Side-chain substitutions in a minibinder against a Bacteroides DUF481 domain-containing protein

Target sequence: MRGYKGFVETGYIFDLSDYDANRFTLSTTHGYQFNNYLFVGGGLGLNCYTDADLYSVPIFASFRANFTKNKITPFADIKSGYAAGDVEGAFVTFGVGVRFALAKKMALNLKLEYAYQEYDYEYYYGSHYYYDNESINGIGIKFGFEF

Starting 94-residue minibinder: PSKSLEKIIKKIDKLIEMVKEADYSDKQKKKKLNKLYEIKSEIEKSGSINEKTIKLLIKFVGILKFGAKKGDKDYLAILNVLQEIFKEIEKLAQ

This is the structural model for those sequences.
Amino acid sequence: MRGYKGFVETGYIFDLSDYDANRFTLSTTHGYQFNNYLFVGGGLGLNCYTDADLYSVPIFASFRANFTKNKITPFADIKSGYAAGDVEGAFVTFGVGVRFALAKKMALNLKLEYAYQEYDYEYYYGSHYYYDNESINGIGIKFGFEF
Amino acid sequence: PSKSLEKIIKKIDKLIEMVKEADYSDKQKKKKLNKLYEIKSEIEKSGSINEKTIKLLIKFVGILKFGAKKGDKDYLAILNVLQEIFKEIEKLAQ
């Protein structure tokens, strides 16, 4: 099915790093479905770091591959971009999941996701000024609505 | 054993007490305290301030800064003691 496609995705990422960076996520993605298998698009969202009480806005490109054209279809996706706000840095996510077609243009998605988020910060010690970059990784479960 | 090393260990013990008394969740306290104990253990094991100790201290700064709100008194107090520790480390490098 060729044409415009949109996604709204929500879920939770459980932190695997030292930062206790558990977060609720909400995103919207818009792009083009080139055939039954390949989607390319972009979007933005909201990360709510529930334990740290921090917020960021990820802005990203999104690529998704559906592996069949059946009503129930496995898929994989990648999102890559930059988050702005309280937690700033580049990020990438890799997901695998199942697409459940509801109608010609509508589907539900269930996805297991690995998330990698950079965390840029500065500090100083002694007489030296220092800028550093740390990594936050996590595993999450996301639900999506496709339209 | 140098005077600077003893001062650093004493300041790490001060950090441990400050984290215990700070208004953090039990989970955040555990993460911060585990890192401080790891730092202290490395110093005691090696008898010096080595590259691993510096890396652990830098990691603690990242953990501390993550979740800190502007004007957080506990964060600012802990950061000040960390600055003192880094200053003492710099003296050892002379």
């Amino acid at each position: 099915m060729r044409g415009y496609k949109g996604f709204v995705e929500t879920g939770y990422i459980f932190d695997l790093s030292d930062y206790d960076a558990n977060r609720f996520t909400l995103s919207t993605t818009h792009g083009y479905q080139f055939n039954n298998y390949l989607f390319v698009g972009g979007g933005l969202g909201l990360n709510c770091y529930t334990d740290a009480d921090l917020y960021s806005v990820p802005i990203f490109a999104s690529f998704r591959a559906n592996f069949t054209k059946n009503k129930i279809t496995p898929f994989a996706d990648i999102k890559s971009g930059y988050a702005a706000g309280d937690v700033e840095g580049a990020f990438v996510t890799f997901g695998v999941g199942v697409r459940f077609a509801l109608a010609k243009k509508m589907a539900l998605n269930l996805k297991l996701e690995y998330a990698y988020q950079e965390y840029d910060y500065e500090y100083y010690y002694g007489s030296h000024y220092y800028y550093d970059n740390e990594s936050i990784n996590g595993i999450g479960i996301k639900f999506g609505f496709e339209f | 054993p140098s005077k600077s090393l003893e001062k650093i260990i004493k300041k790490i013990d001060k950090l441990i007490e400050m984290v215990k008394e700070a208004d953090y969740s039990d989970k955040q306290k555990k993460k911060k305290l585990n890192k401080l104990y790891e730092i202290k253990s490395e110093i005691e094991k090696s008898g010096s301030i080595n590259e691993k100790t510096i890396k652990l201290l830098i990691k603690f700064v990242g953990i501390l800064k993550f979740g800190a709100k502007k004007g957080d008194k506990d964060y600012l107090a802990i950061l000040n003691v960390l600055q003192e520790i880094f200053k003492e480390i710099e003296k050892l490098a002379q």

The site combined strand and loop residues and was rich in tyrosines and aspartates. Initially, binder helix 3 set F66 among target Y19, A21, Y49, A52, L54, V87, Y119 and I136. Helix 2 approached target S17, D18 and D20, and helix 4 reached target Y125 and H128. All structures and outcomes were computed, so every statement about binding is a prediction rather than a measurement. Each design was made from, and compared with, the best one so far, termed the template.

The first substitution was K31->D in helix 2, where the lysine had contacted target D18 and hydrogen-bonded to the backbone of target S17. The change seemed to do nothing to predicted binding. The aspartate only grazed target D18, while binder K59 gained packing against target Y19 and E134. The template was kept.

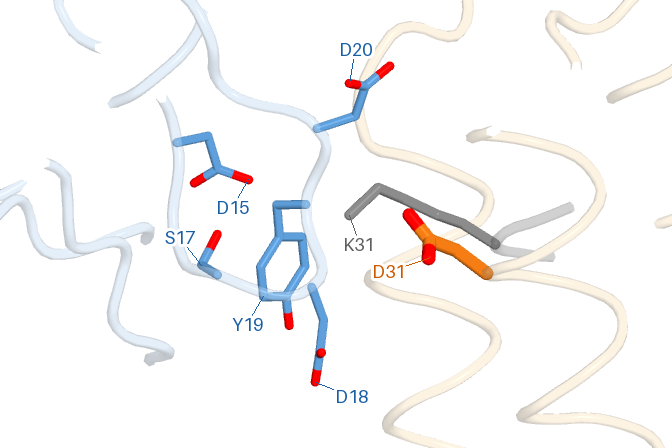
K31->D near target S17, D18 and D20, with the old side chain gray, the new one orange and target residues blue. Dashes in these pictures mark polar contacts in a single prediction; the text goes by what most predictions agree on, which may be fewer bonds.

The same lysine, with its contacts to target S17 and D18, was then replaced through K31->Q. As a result, predicted affinity held about level, and the template stayed. Glutamine packed against target D18 and hydrogen-bonded to its backbone, suggesting that the original bond to target S17 was dispensable.

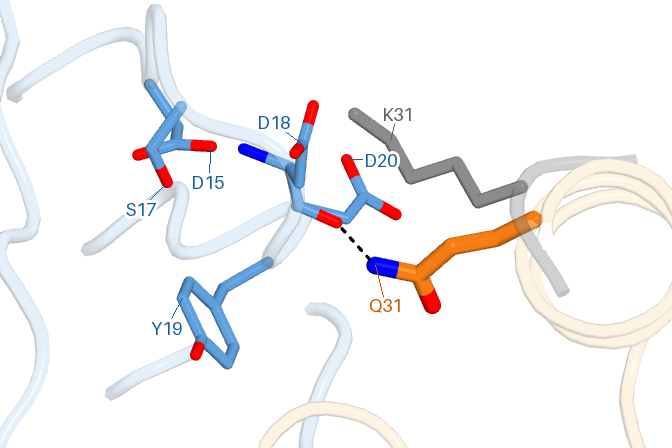
K31->Q beside target S17, D18, Y19 and D20.

G62->I altered a helix 3 glycine that had made only marginal contact with target Y19, Y119 and Y121. Against the template, this design was predicted to win on binding by a wide margin, and it became the new template. Isoleucine packed against those tyrosines, probably filling with nonpolar surface a space that glycine had left empty. The pose also shifted: binder K31 formed a salt bridge with target D20, and binder I58 exchanged a backbone hydrogen bond to target Y121 for packing.

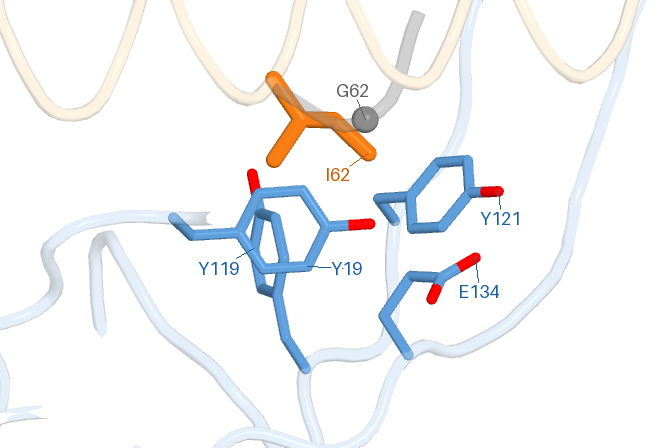
G62->I among target Y19, Y119, Y121 and E134.

The next design combined K59->D and K69->R. In helix 3, K59 had lightly touched target Y19 and E134; in the following loop, K69 had contacted target D51 and A52 and bonded to the T50 backbone. Modelled engagement with the target faded sharply, and the pair was discarded. No reliable pose emerged. An aspartate near target E134 may have been repelled, but the two substitutions could not be separated.

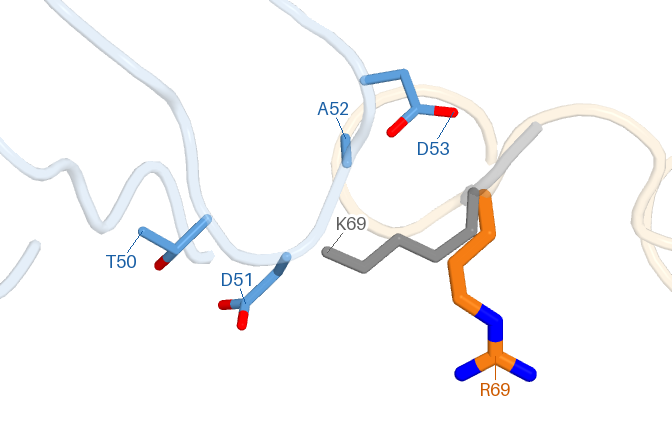
K69->R near target T50, D51, A52 and D53, with the variant laid onto the template's pose.

F66->S replaced the helix 3 ring lying among target Y19, A21, Y49, L54, V87, Y119 and I136. Afterwards, predicted affinity was far lower, and the template was retained. The binder could not be placed with confidence, presumably because a small polar side chain left this hydrophobic pocket unfilled.

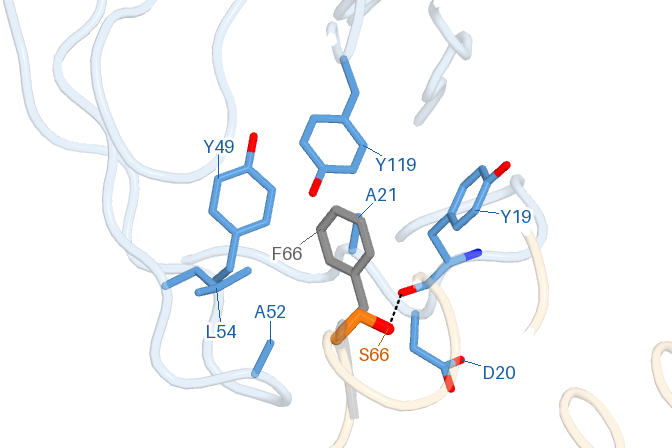
F66->S with target Y19, A21, Y49, L54 and Y119.

K65->T and G67->Y were introduced together in helix 3. K65 had packed against target L54 and hydrogen-bonded to target Y119, whereas G67 had only brushed target D51 and A52. The changes seemed to leave predicted binding about where it was, and neither was kept. Threonine made no lasting contact, but tyrosine packed against target Y19, D51 and A52 and bonded to the backbones of target Y19 and D20. Gain and loss may have cancelled.

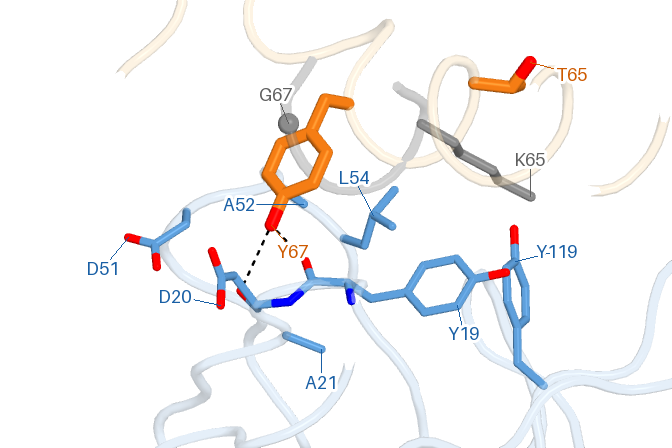
G67->Y and K65->T near target Y19, D20, D51, A52, L54 and Y119.

K70->D changed a loop lysine that had rested against target D53 and bonded to it through its own backbone. As a result, computed affinity decreased, leaving the template in place. The new aspartate scarcely reached target D53, consistent with repulsion between neighboring carboxylates.

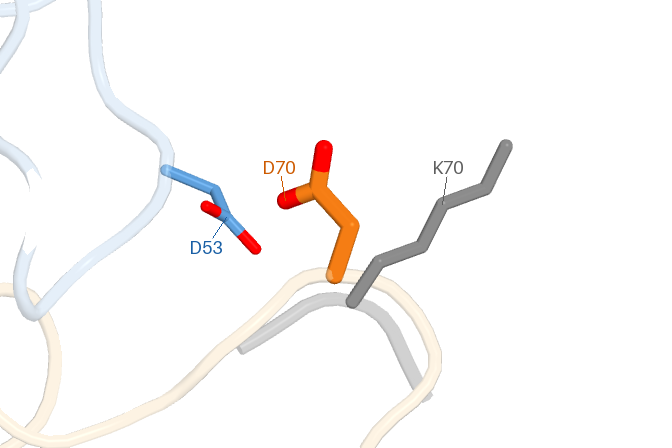
K70->D beside target D53.

Another design paired I54->L with K69->Q. Binder I54, in helix 3, had packed against target Y125, and binder K69 had engaged target T50, D51 and A52. Against the template, the pair was predicted to lose on binding and was dropped. Leucine preserved the contact with target Y125, but glutamine only skimmed target residues 50 to 53. Losing a positive charge beside this acidic loop was a plausible cause, although it was not isolated.

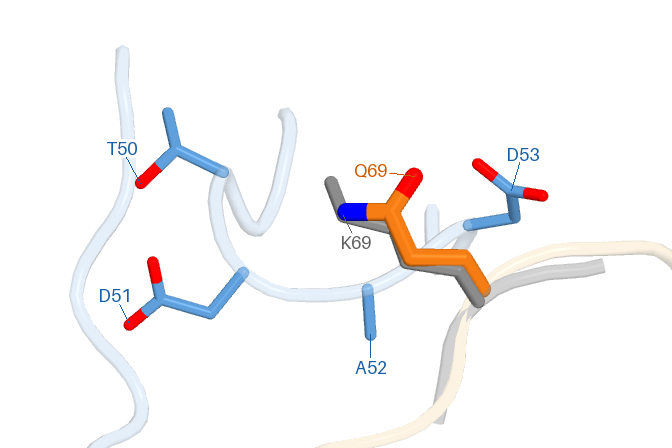
K69->Q alongside target T50, D51, A52 and D53.

F66->M was combined with E90->K. F66 had occupied the hydrophobic pocket, and E90, in helix 4, had contacted target G126 and bonded to the S127 backbone. This variant's predicted engagement weakened, so the template stood. Methionine stayed in the pocket but missed target Y49 and I136, and the lysine found no stable partner. Either loss could have contributed.

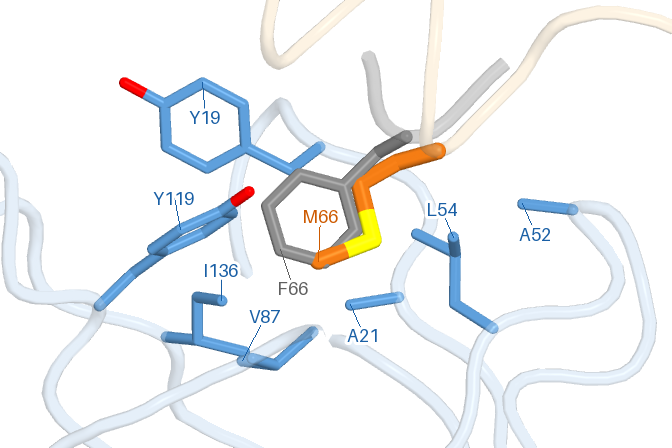
F66->M among target Y19, A21, L54, V87, Y119 and I136.

F66->W exchanged the same pocket-bound ring for a larger one. After this substitution, predicted affinity was lower, and phenylalanine was retained. Tryptophan kept the pocket contacts, added target D20 and A52, and hydrogen-bonded to the D20 backbone. However, binder K65 lost its contacts with target L54 and Y119, so the extra bulk may have disturbed the surrounding fit.

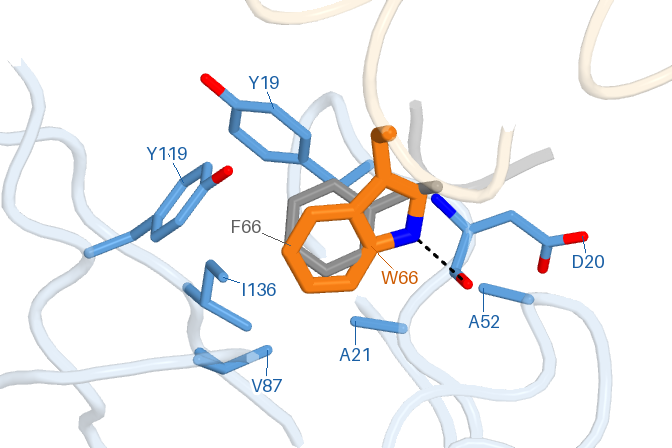
F66->W among target Y19, D20, A21, A52, V87, Y119 and I136.

K59->A and F86->Y came next. K59 had been at the fringe of target Y19 and E134, while F86, in helix 4, had packed against target Y123 and Y125. The changes seemed to hurt predicted binding and were not adopted. Alanine barely reached target Y19, and the new tyrosine had no persistent contact. The pose moved, and binder I58, V61 and I62 lost packing against target Y130, Y123 and Y121, respectively, which probably contributed.

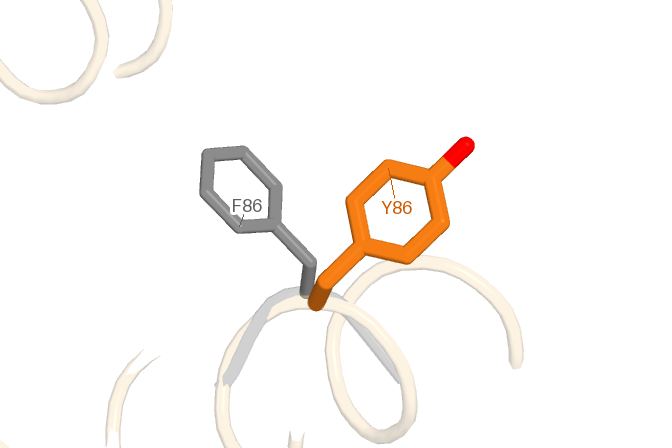
F86->Y with the old binder laid onto the new pose and no target residue close enough to be drawn.

F66->S was revisited alongside F86->L, replacing both the ring in the pocket and the ring against target Y123 and Y125. As a result, predicted affinity fell steeply, and the template was unchanged. The model gave no dependable pose. Because F66->S alone had done the same, little could be learned about the leucine.

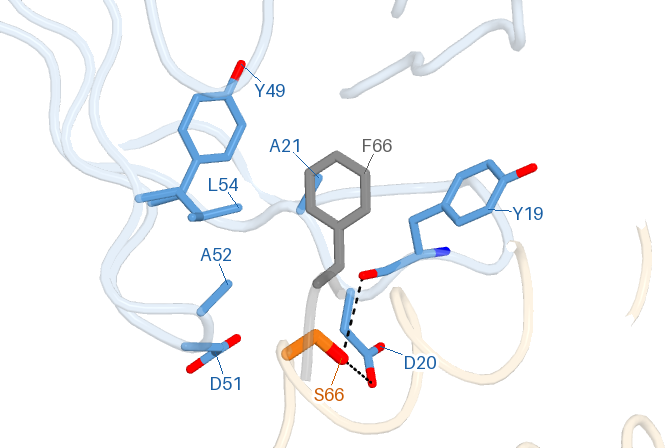
F66->S near target Y19, A21, Y49, A52 and L54.

K65->Q was tested alone, at the lysine that contacted target L54 and bonded to target Y119. Against the template, it was expected to lose on binding and was set aside. Glutamine reproduced both interactions, so its own contacts did not explain the result. Elsewhere, binder V61 lost target Y123, and binder K69 lost target T50 and D51.

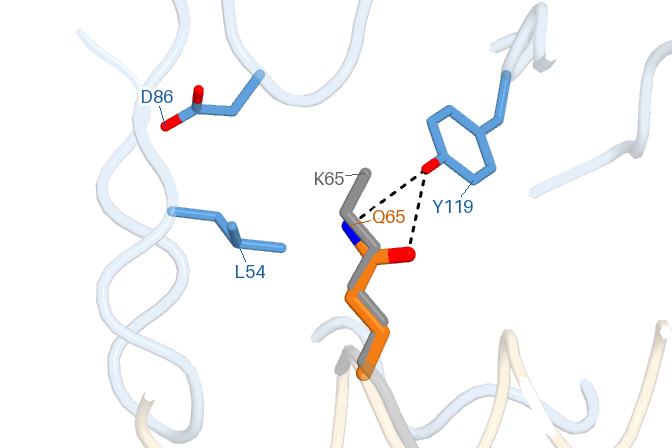
K65->Q beside target L54, D86 and Y119.

K31->Y was paired with A68->N. K31 had contacted target D18 and formed a salt bridge with target D20, and the backbone of loop residue A68 had bonded to that of target D53. Modelled engagement remained about steady, and the template was kept. Tyrosine packed against both target D18 and D20, while the backbone bond at position 68 moved to target D51. The salt bridge therefore appeared replaceable.

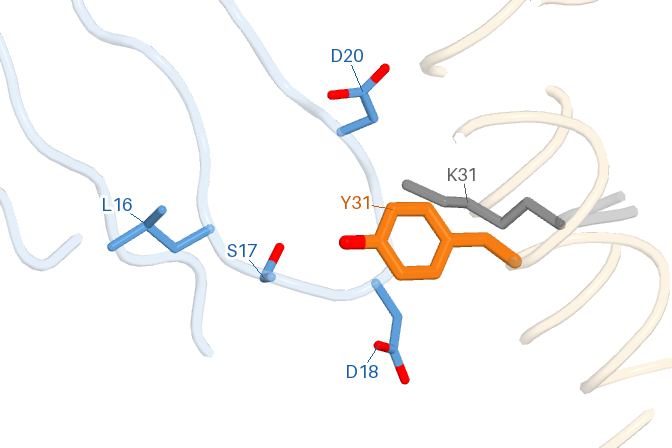
K31->Y near target L16, S17, D18 and D20.

A further design carried K65->Y and A68->S. K65 had engaged target L54 and Y119, and A68 had made the backbone bond to target D53. After these substitutions, predicted affinity was higher, and both entered the template. Tyrosine packed against target L54 and Y119 and bonded to the backbone of target D86, whereas serine only grazed target D51 and A52. An aromatic ring with a polar tip plausibly suited the pocket's rim, though its effect was not tested alone.

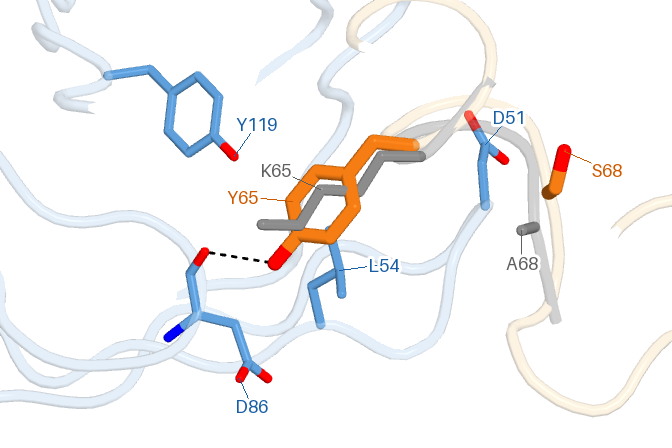
K65->Y and A68->S near target D51, L54, D86 and Y119.

K31->M and L79->E were then made together. K31 had held its salt bridge with target D20, and L79, in helix 4, had lacked any steady target contact. The changes seemed to help predicted binding, and this design became the template. Methionine packed against target Y19 and D20, while glutamate both packed against and hydrogen-bonded to target Y125. Binder I54 and I58 also gained contact with target Y130. Earlier replacements at position 31 had made little difference, which pointed toward the glutamate without establishing its role.

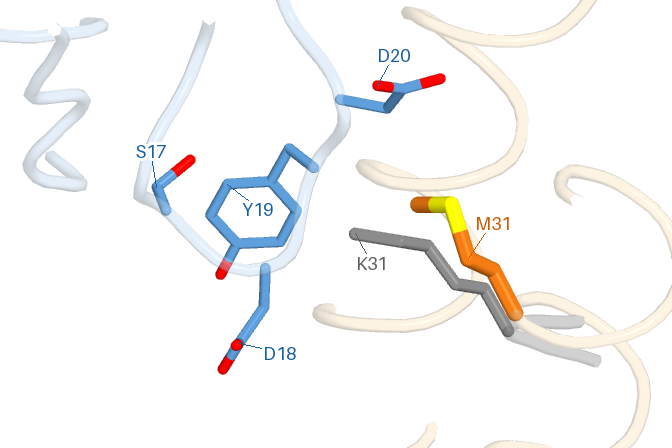
K31->M beside target S17, D18, Y19 and D20.

I54->K and F66->H altered the isoleucine now resting on target Y130 and the phenylalanine in the pocket. As a result, computed affinity decreased greatly, and neither was carried forward. No trustworthy pose was obtained. Both substitutions put polar groups where nonpolar side chains had packed, and either may have been responsible.

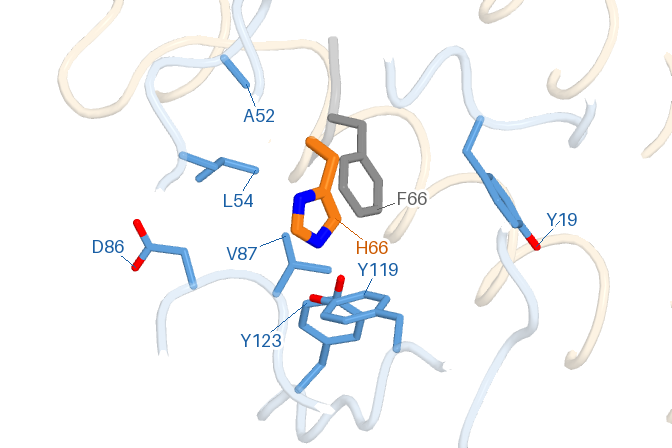
F66->H near target Y19, L54, V87 and Y119, with the variant laid onto the template's pose.

F66->W was repeated on the updated template, where phenylalanine still touched the same pocket residues. Against that template, it was predicted to lose heavily on binding and was rejected. Tryptophan retained those contacts and added target A52, but binder I54, K59 and V61 lost interactions with target Y130, Y19 and Y125, respectively. As before, the larger ring may have unsettled the rest of helix 3.

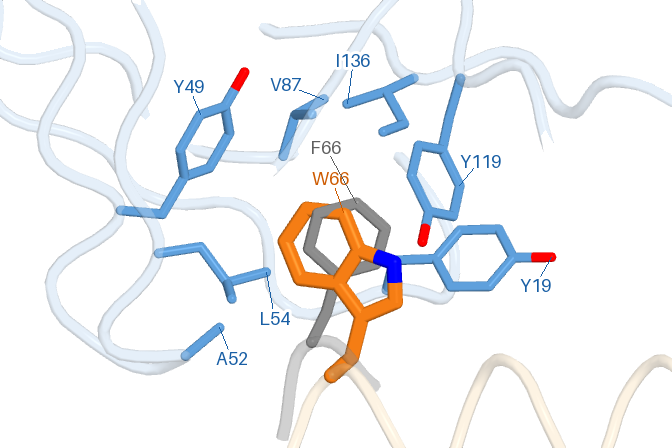
F66->W among target Y19, Y49, A52, L54, V87, Y119 and I136.

The best design overall carried K31->M, G62->I, K65->Y, A68->S and L79->E. It had a confidently modelled interface and was predicted to bind far better than the starting minibinder.

Final sequence: PSKSLEKIIKKIDKLIEMVKEADYSDKQKKMKLNKLYEIKSEIEKSGSINEKTIKLLIKFVIILYFGSKKGDKDYLAIENVLQEIFKEIEKLAQ

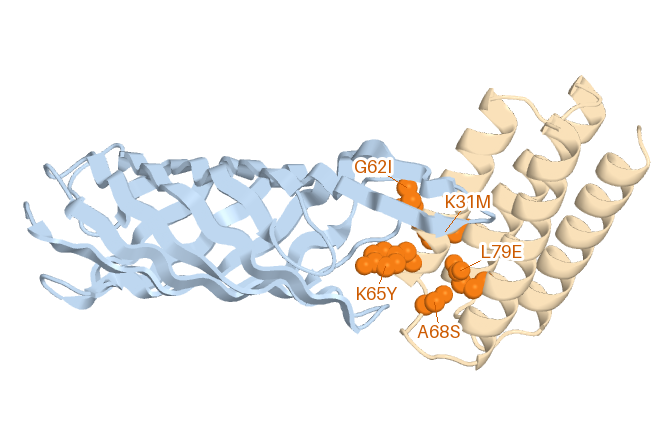
The final complex, with the target pale blue, the binder pale orange and side chains that differ from the start as orange spheres.

Taken together, the predictions favored a hydrophobic face on binder helix 3. Position 66 was best served by phenylalanine, in the pocket formed by target Y19, A21, Y49, L54, V87, Y119 and I136. Isoleucine at position 62, against target Y19, Y119 and Y121, gave the only gain attributable to a single substitution. Binder I54, I58, V61 and I63 extended this face across the target's tyrosines. With less certainty, since each arrived with a partner, the predictions also favored tyrosine at position 65 on the pocket's rim and glutamate at position 79 beside target Y125.

Around this core, the preferred design kept lysines at positions 59, 69 and 70 near the target's acidic residues, F86 against target Y125 and Y130, and E90 bonded to target S127 and H128. Of these, only K70 was tested alone. Position 31 tolerated varied chemistry. The predictions argued against leaving glycine at position 62, placing glutamine at position 65, putting aspartate at position 70 next to target D53, and making position 66 either small and polar or as bulky as tryptophan.